The target is a helix-turn-helix protein from Nevskiaceae.

Target sequence: MVRPRRLTSRQVLAANVRQERARVQWSQEELGSRARISQTYVSQVESGQRAVSIDVLDQLADAFSLDPSQLLRRR

Starting minibinder: QNNELSEEKRRRLISFLAGLIFEDYLEERGERMGEPGAAEKMAEAFAREFLLTPREREIALEYFRRKIAELQ

Backbone model:
């Protein structure tokens, strides 16, 4: 089995969350507070090491005032 | 509180994400989308990718079955 031709959803989410957090100049702890998840969870998402449920995806998008589709937009 | 994901928004988000999964599978599988088990395979991949609950998986499965039927 060869690897996918493009980034996985997990990798896309990681990159977009890092980018949005940098845009608003938040720490991982601040994002966690706003999304109501732990800083450790944020760190794992941003490193591409953690899948997220539908609920967490929505919570992250809400924290940035984005639609969830924007967090899964490929770059 | 308004931060909770409503049932309506959950269904819309699942449908959006399922659509992305469906298009990937359509590109990869083409005519084999009509084979038995195609919808179930898509639902299982989706469930693994987004940690779907059993209920969310059923919503996704309904979506995939409908989309496949529309191709026929």
């Amino acid at each position: 089995m060869v690897r996918p031709r493009r980034l996985t959803s997990r990798q896309v989410l990681a990159a977009n969350v890092r980018q949005e957090r940098a845009r608003v100049q938040w720490s991982q702890e601040e994002l966690g507070s706003r999304a109501r998840i732990s800083q450790t969870y944020v760190s794992q998402v941003e490193s591409g090491q953690r899948a997220v449920s539908i609920d967490v995806l929505d919570q992250l998008a809400d924290a940035f005032s984005l639609d969830p589709s924007q967090l899964l937009r490929r770059r | 509180q308004n931060n909770e994901l409503s049932e309506e928004k959950r269904r819309r988000l699942i449908s959006f994400l399922a659509g992305l999964i469906f298009e990937d599978y359509l590109e990869e599988r083409g005519e084999r989308m009509g084979e038995p088990g195609a919808a179930e395979k898509m639902a299982e991949a989706f469930a693994r990718e987004f940690l779907l609950t059993p209920r969310e998986r059923e919503i996704a499965l309904e979506y995939f079955r409908r989309k496949i039927a529309e191709l026929q």

All structures and binding effects here are computed rather than measured, and would need confirming by experiment.

Does Glu56Gln impair binding to the target? Yes, predicted binding is impaired, so the starting sequence remains the working design. Glu56, in the binder's third helix, sits near the like-charged target Asp55. Glutamine removes that apparent repulsion, but only grazes target Ile54, and the salt bridge from binder Asp24 to target Arg6 disappears. That loss may outweigh any local relief.

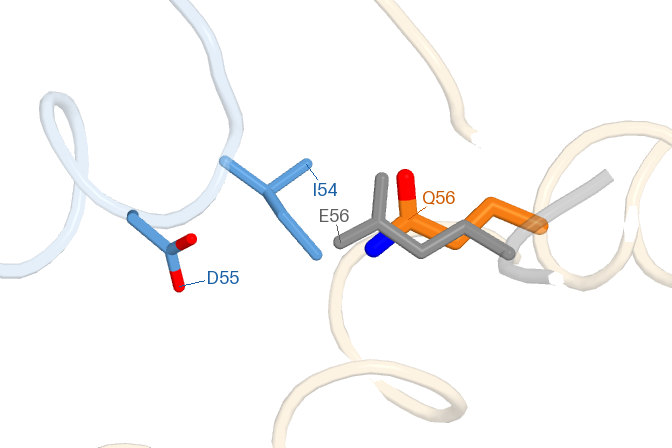
Glu56Gln beside target Ile54 and Asp55, with the old side chain in gray, the new one in orange and target residues in blue. Here and below, any dashes link polar atoms that lie close in one sampled model; the text counts only contacts that most of the models share.

What is the outcome of Glu23Asp? Predicted binding is about the same, and the substitution is not kept. Neither acid makes lasting contact with the target from this spot in the binder's first helix. Elsewhere, some contacts form and others break, with no apparent net effect.

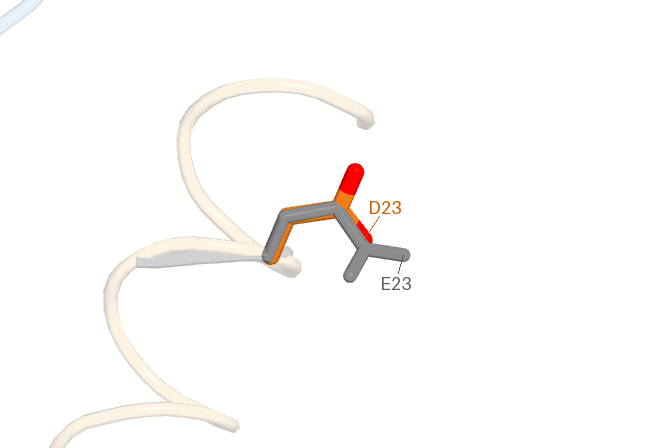
Glu23Asp, with the old binder overlaid on the new pose and no target residue close enough to draw.

Should we expect Asn3Glu to boost binding? No, expect little change, so Asn3 stays. In the binder's opening loop, it only brushes target Arg36, Asp58 and Asp62, and glutamate brushes just Asp62. The position is probably too peripheral for the added charge to matter.

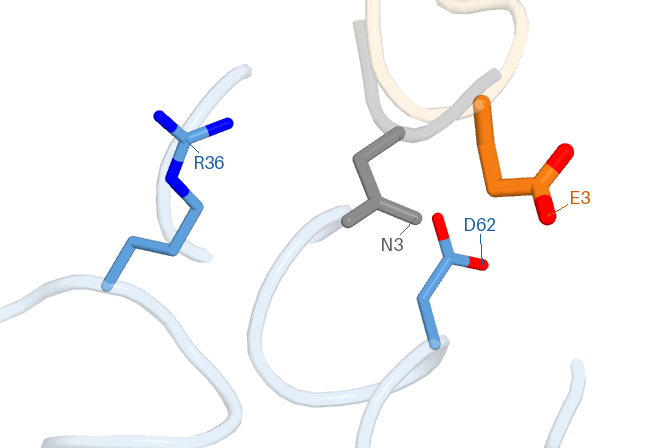
Asn3Glu with target Arg36 and Asp62.

Is binding impaired by Leu5Tyr? Yes, the prediction is weaker, and leucine stays. Also in the binder's opening loop, Leu5 rests against target Ile54, Asp55 and Asp58. Tyrosine holds none of these contacts, which suggests that its large, flat ring cannot settle where the branched leucine fits.

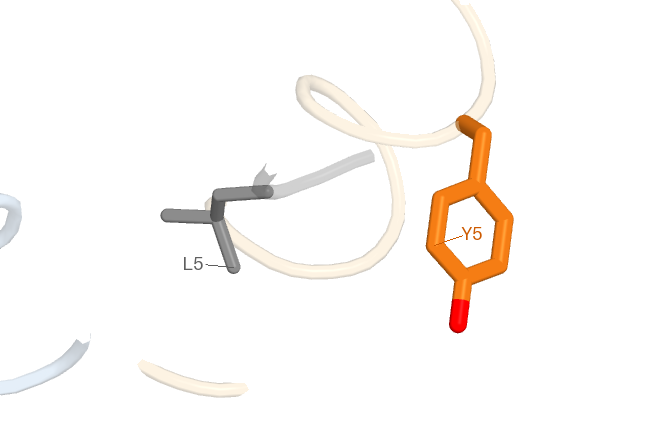
Leu5Tyr, with the old binder laid over the new pose and no target residue within drawing range.

Does Leu13Phe weaken binding? Yes, modelled binding declines, and the substitution is dropped. From the binder's first helix, Leu13 nestles against target Ile54, Asp58 and Pro68. Phenylalanine keeps those partners and adds target Leu57, so the contacts alone do not explain the decline. The rigid ring may simply fit this surface less comfortably.

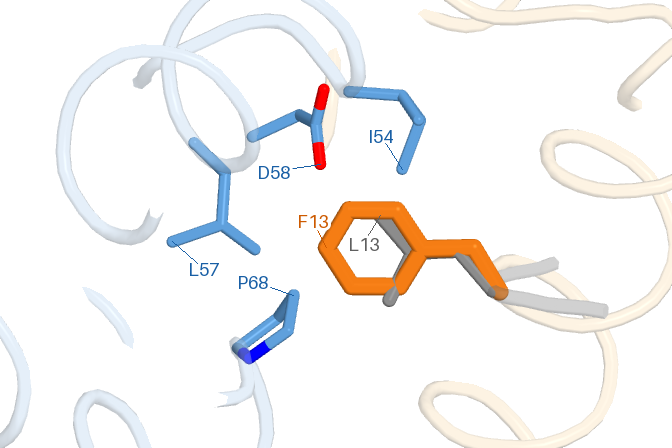
Leu13Phe among target Ile54, Leu57, Asp58 and Pro68.

How does Glu49Arg affect binding? It lowers predicted binding and is set aside. Glu49, at the end of the binder's second helix, lies against target Ser9, whereas arginine only skims target Ser9, Ala51 and Val52. Ser9 begins a target helix, and helix starts generally welcome negative charge, so a positive side chain may be poorly suited here.

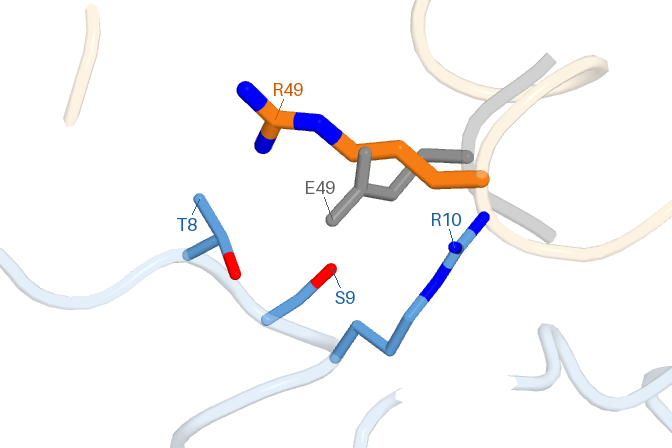
Glu49Arg with target Thr8, Ser9 and Arg10.

Is Lys9Tyr likely to strengthen binding? No, expect about the same binding, and the working design keeps lysine. In the binder's first helix, Lys9 forms salt bridges with target Asp58 and Asp62. Tyrosine instead hydrogen bonds to target Asp58 and leans on both it and Pro68, while binder Leu51 gains contact with target Ser53. The exchange appears roughly even.

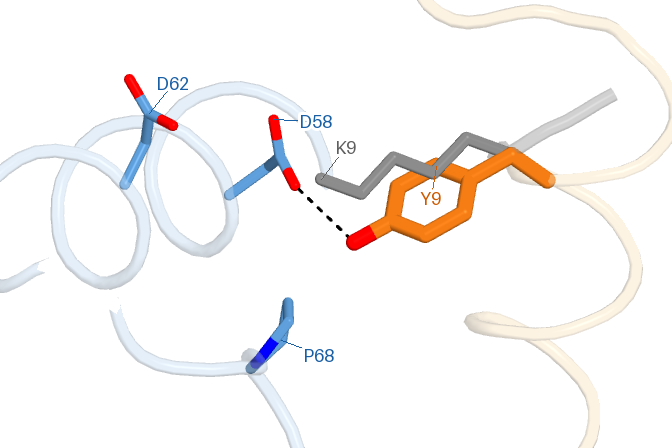
Lys9Tyr with target Asp58, Asp62 and Pro68.

Is binding hurt by Leu5Ser? Yes, it is predicted to be far weaker, and serine is not adopted. The binder's opening loop loses its hold on target Ile54, Asp55 and Asp58. Binder Leu20 now meets target Ser69, and binder Glu56 is no longer close to target Asp55, but these changes do not appear to compensate. With both tyrosine and serine falling short, the position seems to suit a medium-sized aliphatic side chain.

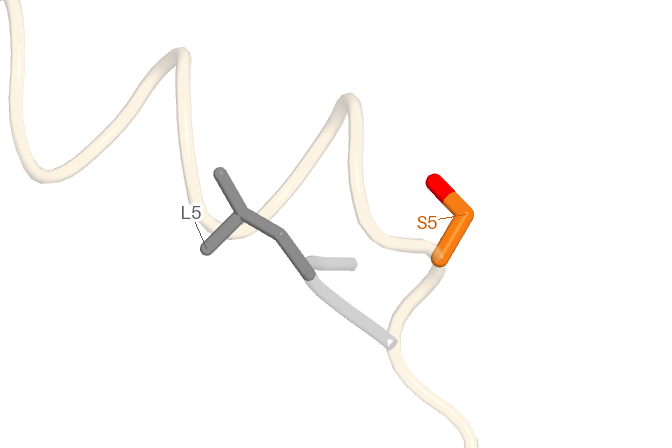
Leu5Ser, with the old binder superimposed on the new pose and no target residue near enough to show.

Does Phe50Leu impair binding? Yes, computed binding falls, so Phe50 stays. From the loop between the binder's second and third helices, its ring reaches target Ile54 and Leu72. Leucine contacts target Val52 instead. Though still hydrophobic, it probably lacks the reach to span the same patch.

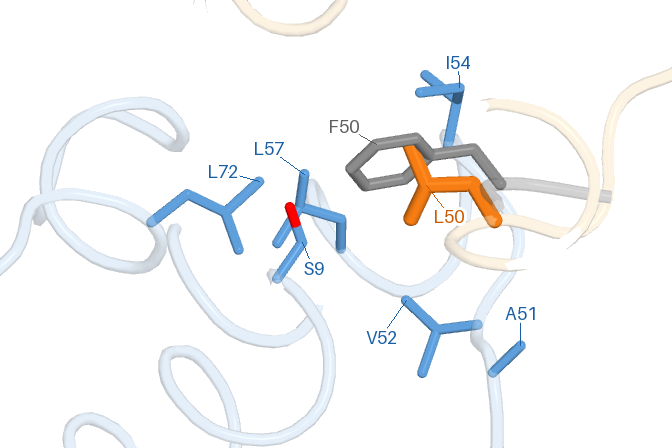
Phe50Leu with target Ser9, Ala51, Val52, Ile54, Leu57 and Leu72.

What does Arg10Lys do to binding? It weakens predicted binding and is discarded. Arg10, in the binder's first helix, forms a salt bridge with target Asp55, and so does lysine, which leaves no obvious explanation in the contacts. Arginine's broad guanidinium group may offer better hydrogen bonding geometry than lysine's amine.

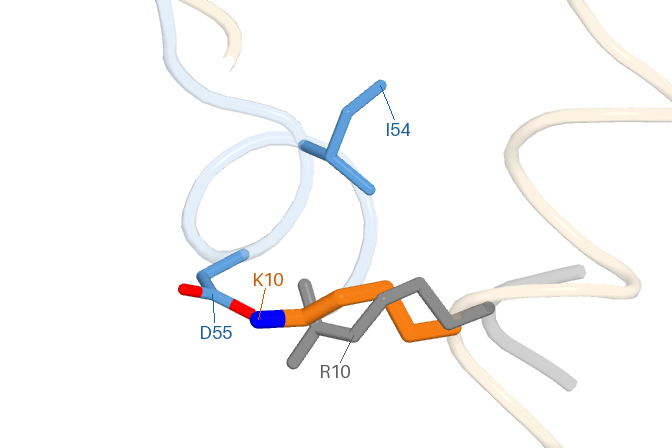
Binder Arg10Lys beside target Ile54 and Asp55.

Should we expect a boost from Gln1Ser? Yes, a boost is predicted, and Ser1 joins the working design. Neither residue at the binder's N-terminus stays in touch with the target. Elsewhere, binder Phe16 gains contact with target Leu72, and binder Leu51 with target Ser53. The benefit therefore looks indirect, and the contacts do not show how serine brings it about.

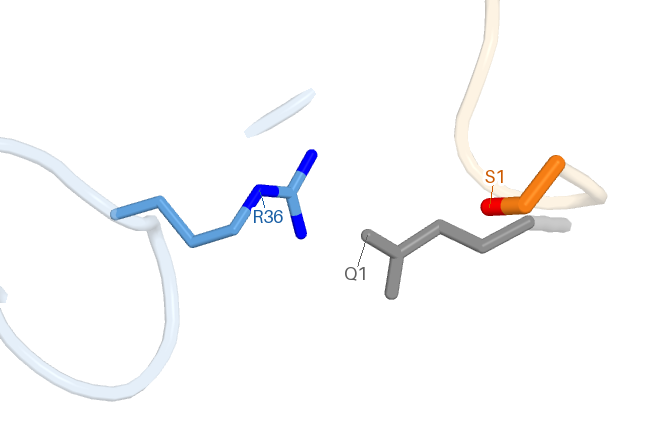
Gln1Ser with target Arg36.

Is binding impaired by Asn3Tyr? No, predicted binding is roughly preserved, though tyrosine is not carried forward. Binder Asn3 lightly touches target Arg36 and Asp58, while tyrosine finds no stable partner. Binder Lys9 also loses its bridge to target Asp62, and binder Phe16 its contact with target Leu72, at little apparent cost. Position 3 again looks tolerant.

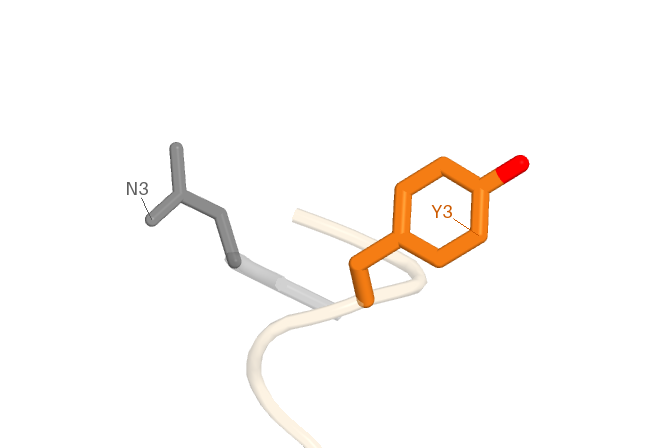
Asn3Tyr, with the old binder overlaid on the new pose and no target residue close enough to draw.

Does Glu49Met reduce binding? Yes, modelled binding is reduced, and glutamate stays. In the working design, Glu49 hydrogen bonds to the backbone of target Arg10. Methionine only grazes target Ser9, Ala51 and Val52. Binder Lys9, Phe16 and Phe50 also lose their respective contacts with target Asp62, Leu72 and Ser9. Since a neutral replacement suffers as well as a positive one, the carboxylate itself probably matters.

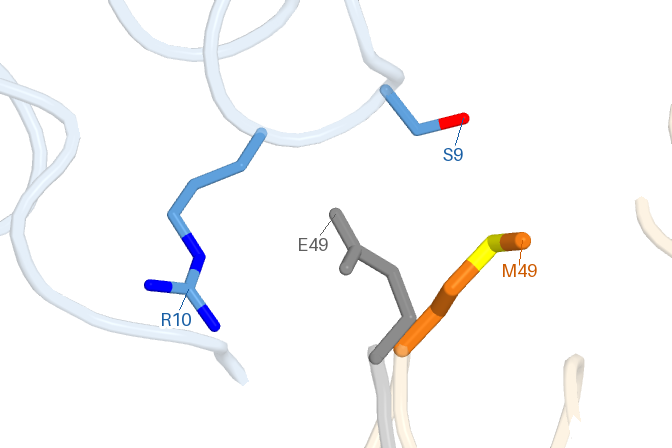
Glu49Met beside target Ser9 and Arg10.

How does binding fare with Arg48Lys? It is predicted to be essentially unchanged, and the working design keeps arginine. Arg48, in the binder's second helix, has only a glancing contact with target Ala51, and lysine has none that lasts. Binder Leu5 also slips off target Ile54, without a clear penalty. The arginine side chain seems to contribute little here.

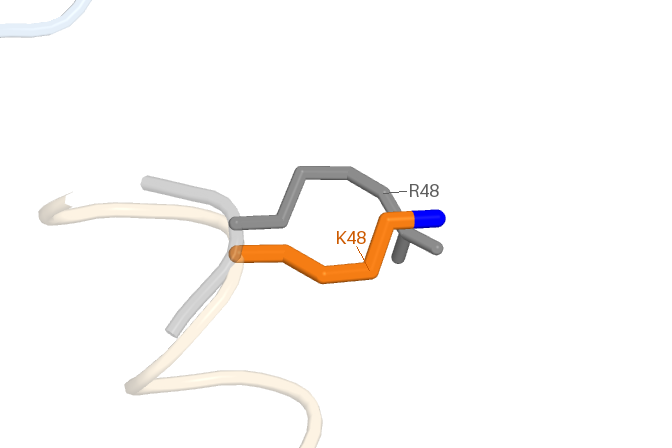
Arg48Lys, with no target residue near enough to show.

Can we expect Leu13Asp to improve binding? No, expect a steep decline, so leucine stays. Binder Leu13 lies against target Ile54 and Pro68, whereas aspartate makes no lasting contact and the binder shifts on the target. Binder Leu17 picks up target Ile54, but binder Leu5 loses target Ile54 and Asp58, and binder Lys9 loses its bridge to that same aspartate. A negative charge is probably costly on a hydrophobic patch next to an acid. Taken with Leu13Phe, this suggests that both shape and hydrophobicity count.

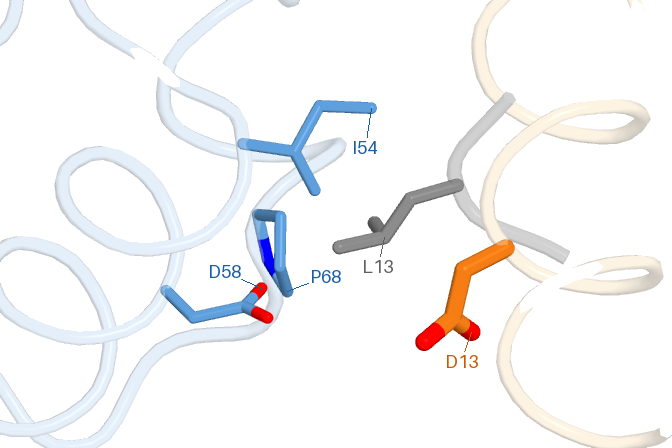
Leu13Asp with target Ile54, Asp58 and Pro68.

Is binding impaired by Leu51Val? Not at all: predicted binding is greatly enhanced, and Val51 joins Ser1 in the working design. In the loop after the binder's second helix, both residues lie along target Ala51, Val52 and Ser53, but valine adds a backbone-to-backbone hydrogen bond with target Val52. Valine branches close to the backbone and favors extended conformations, which may help align the loop for this pairing.

Nearby, binder Arg48 gains a backbone hydrogen bond to target Arg10, and binder Glu49 bonds to the backbone of target Ser9. Binder Leu20 also reaches target Leu72, while binder Lys9 gives up its bridge to target Asp62.

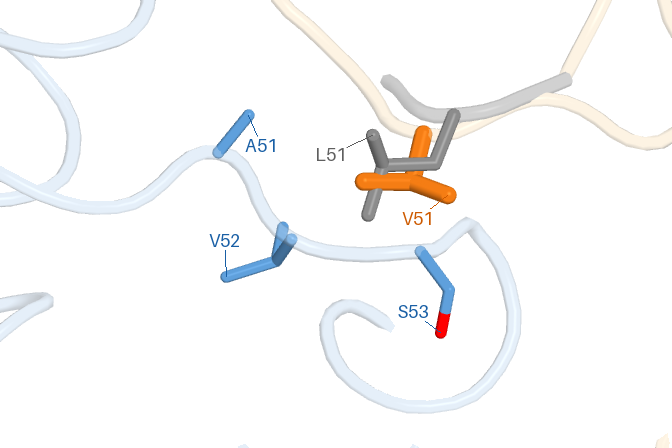
Leu51Val alongside target Ala51, Val52 and Ser53.

Does Glu49Tyr weaken binding? Yes, computed binding drops sharply, and the substitution is rejected. Binder Glu49 now hydrogen bonds to the backbone of both target Ser9 and Arg10. Tyrosine still rests against target Ser9 but makes neither bond, and binder Leu20 loses target Leu72. As with arginine and methionine, the likely problem is the lack of a carboxylate to cap the exposed backbone NH groups at the start of the target helix.

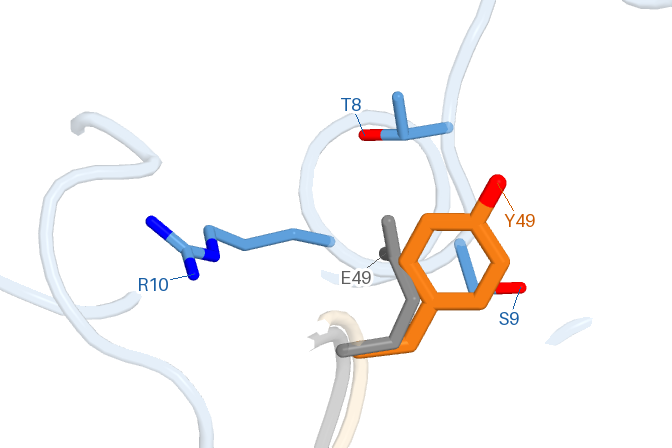
Glu49Tyr with target Thr8, Ser9 and Arg10.

What is the outcome of Arg10Glu? Predicted binding is impaired, and the working design is left as it is. Binder Arg10 pairs with target Asp55, but glutamate has no steady partner, and binder Leu5 loses target Ile54. Charge reversal plausibly explains the broken bridge, although the lysine result suggests that positive charge alone is not enough.

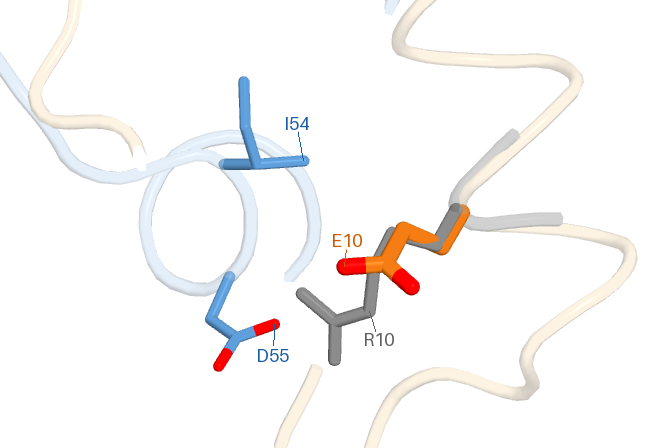
Binder Arg10Glu beside target Ile54 and Asp55.

The best design overall carries Gln1Ser/Leu51Val. It is predicted to bind far better than the starting design, and its interface is modelled with confidence.

Final sequence: SNNELSEEKRRRLISFLAGLIFEDYLEERGERMGEPGAAEKMAEAFAREFVLTPREREIALEYFRRKIAELQ

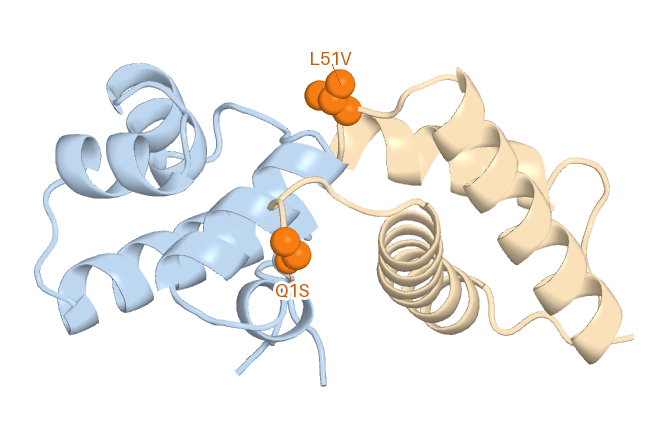
The whole final complex, with the target in pale blue, the binder in pale orange and the side chains changed by Gln1Ser/Leu51Val as orange spheres.

For this target, the predictions favor a binder that covers the hydrophobic surface formed by target Ile54, Leu57, Pro68 and Leu72 with closely fitting side chains. Leucine is preferred at binder positions 5 and 13, where both the aromatic and the small polar replacements lower predicted binding. Binder Ile14, Phe16, Leu17, Leu20 and Leu52 complete the cover, though their preferences are untested.

The predictions also favor close engagement with the target's backbone through binder positions 49 to 51. That means glutamate at 49 to cap the helix at target Ser9 and Arg10, phenylalanine rather than leucine at 50, and valine at 51, whose backbone pairs with target Val52. Among the salt bridges, arginine at binder position 10 is the preferred partner for target Asp55, while either lysine or tyrosine at binder position 9 serves target Asp58.

Binder positions 3, 23 and 48 tolerate the substitutions tried, and serine is favored over glutamine at position 1 for no evident reason. The predictions argue most strongly against serine at binder position 5, aspartate at 13 and tyrosine at 49. They also caution against assuming that neighboring like charges need fixing, since binder Glu56 fares better than glutamine despite sitting close to target Asp55.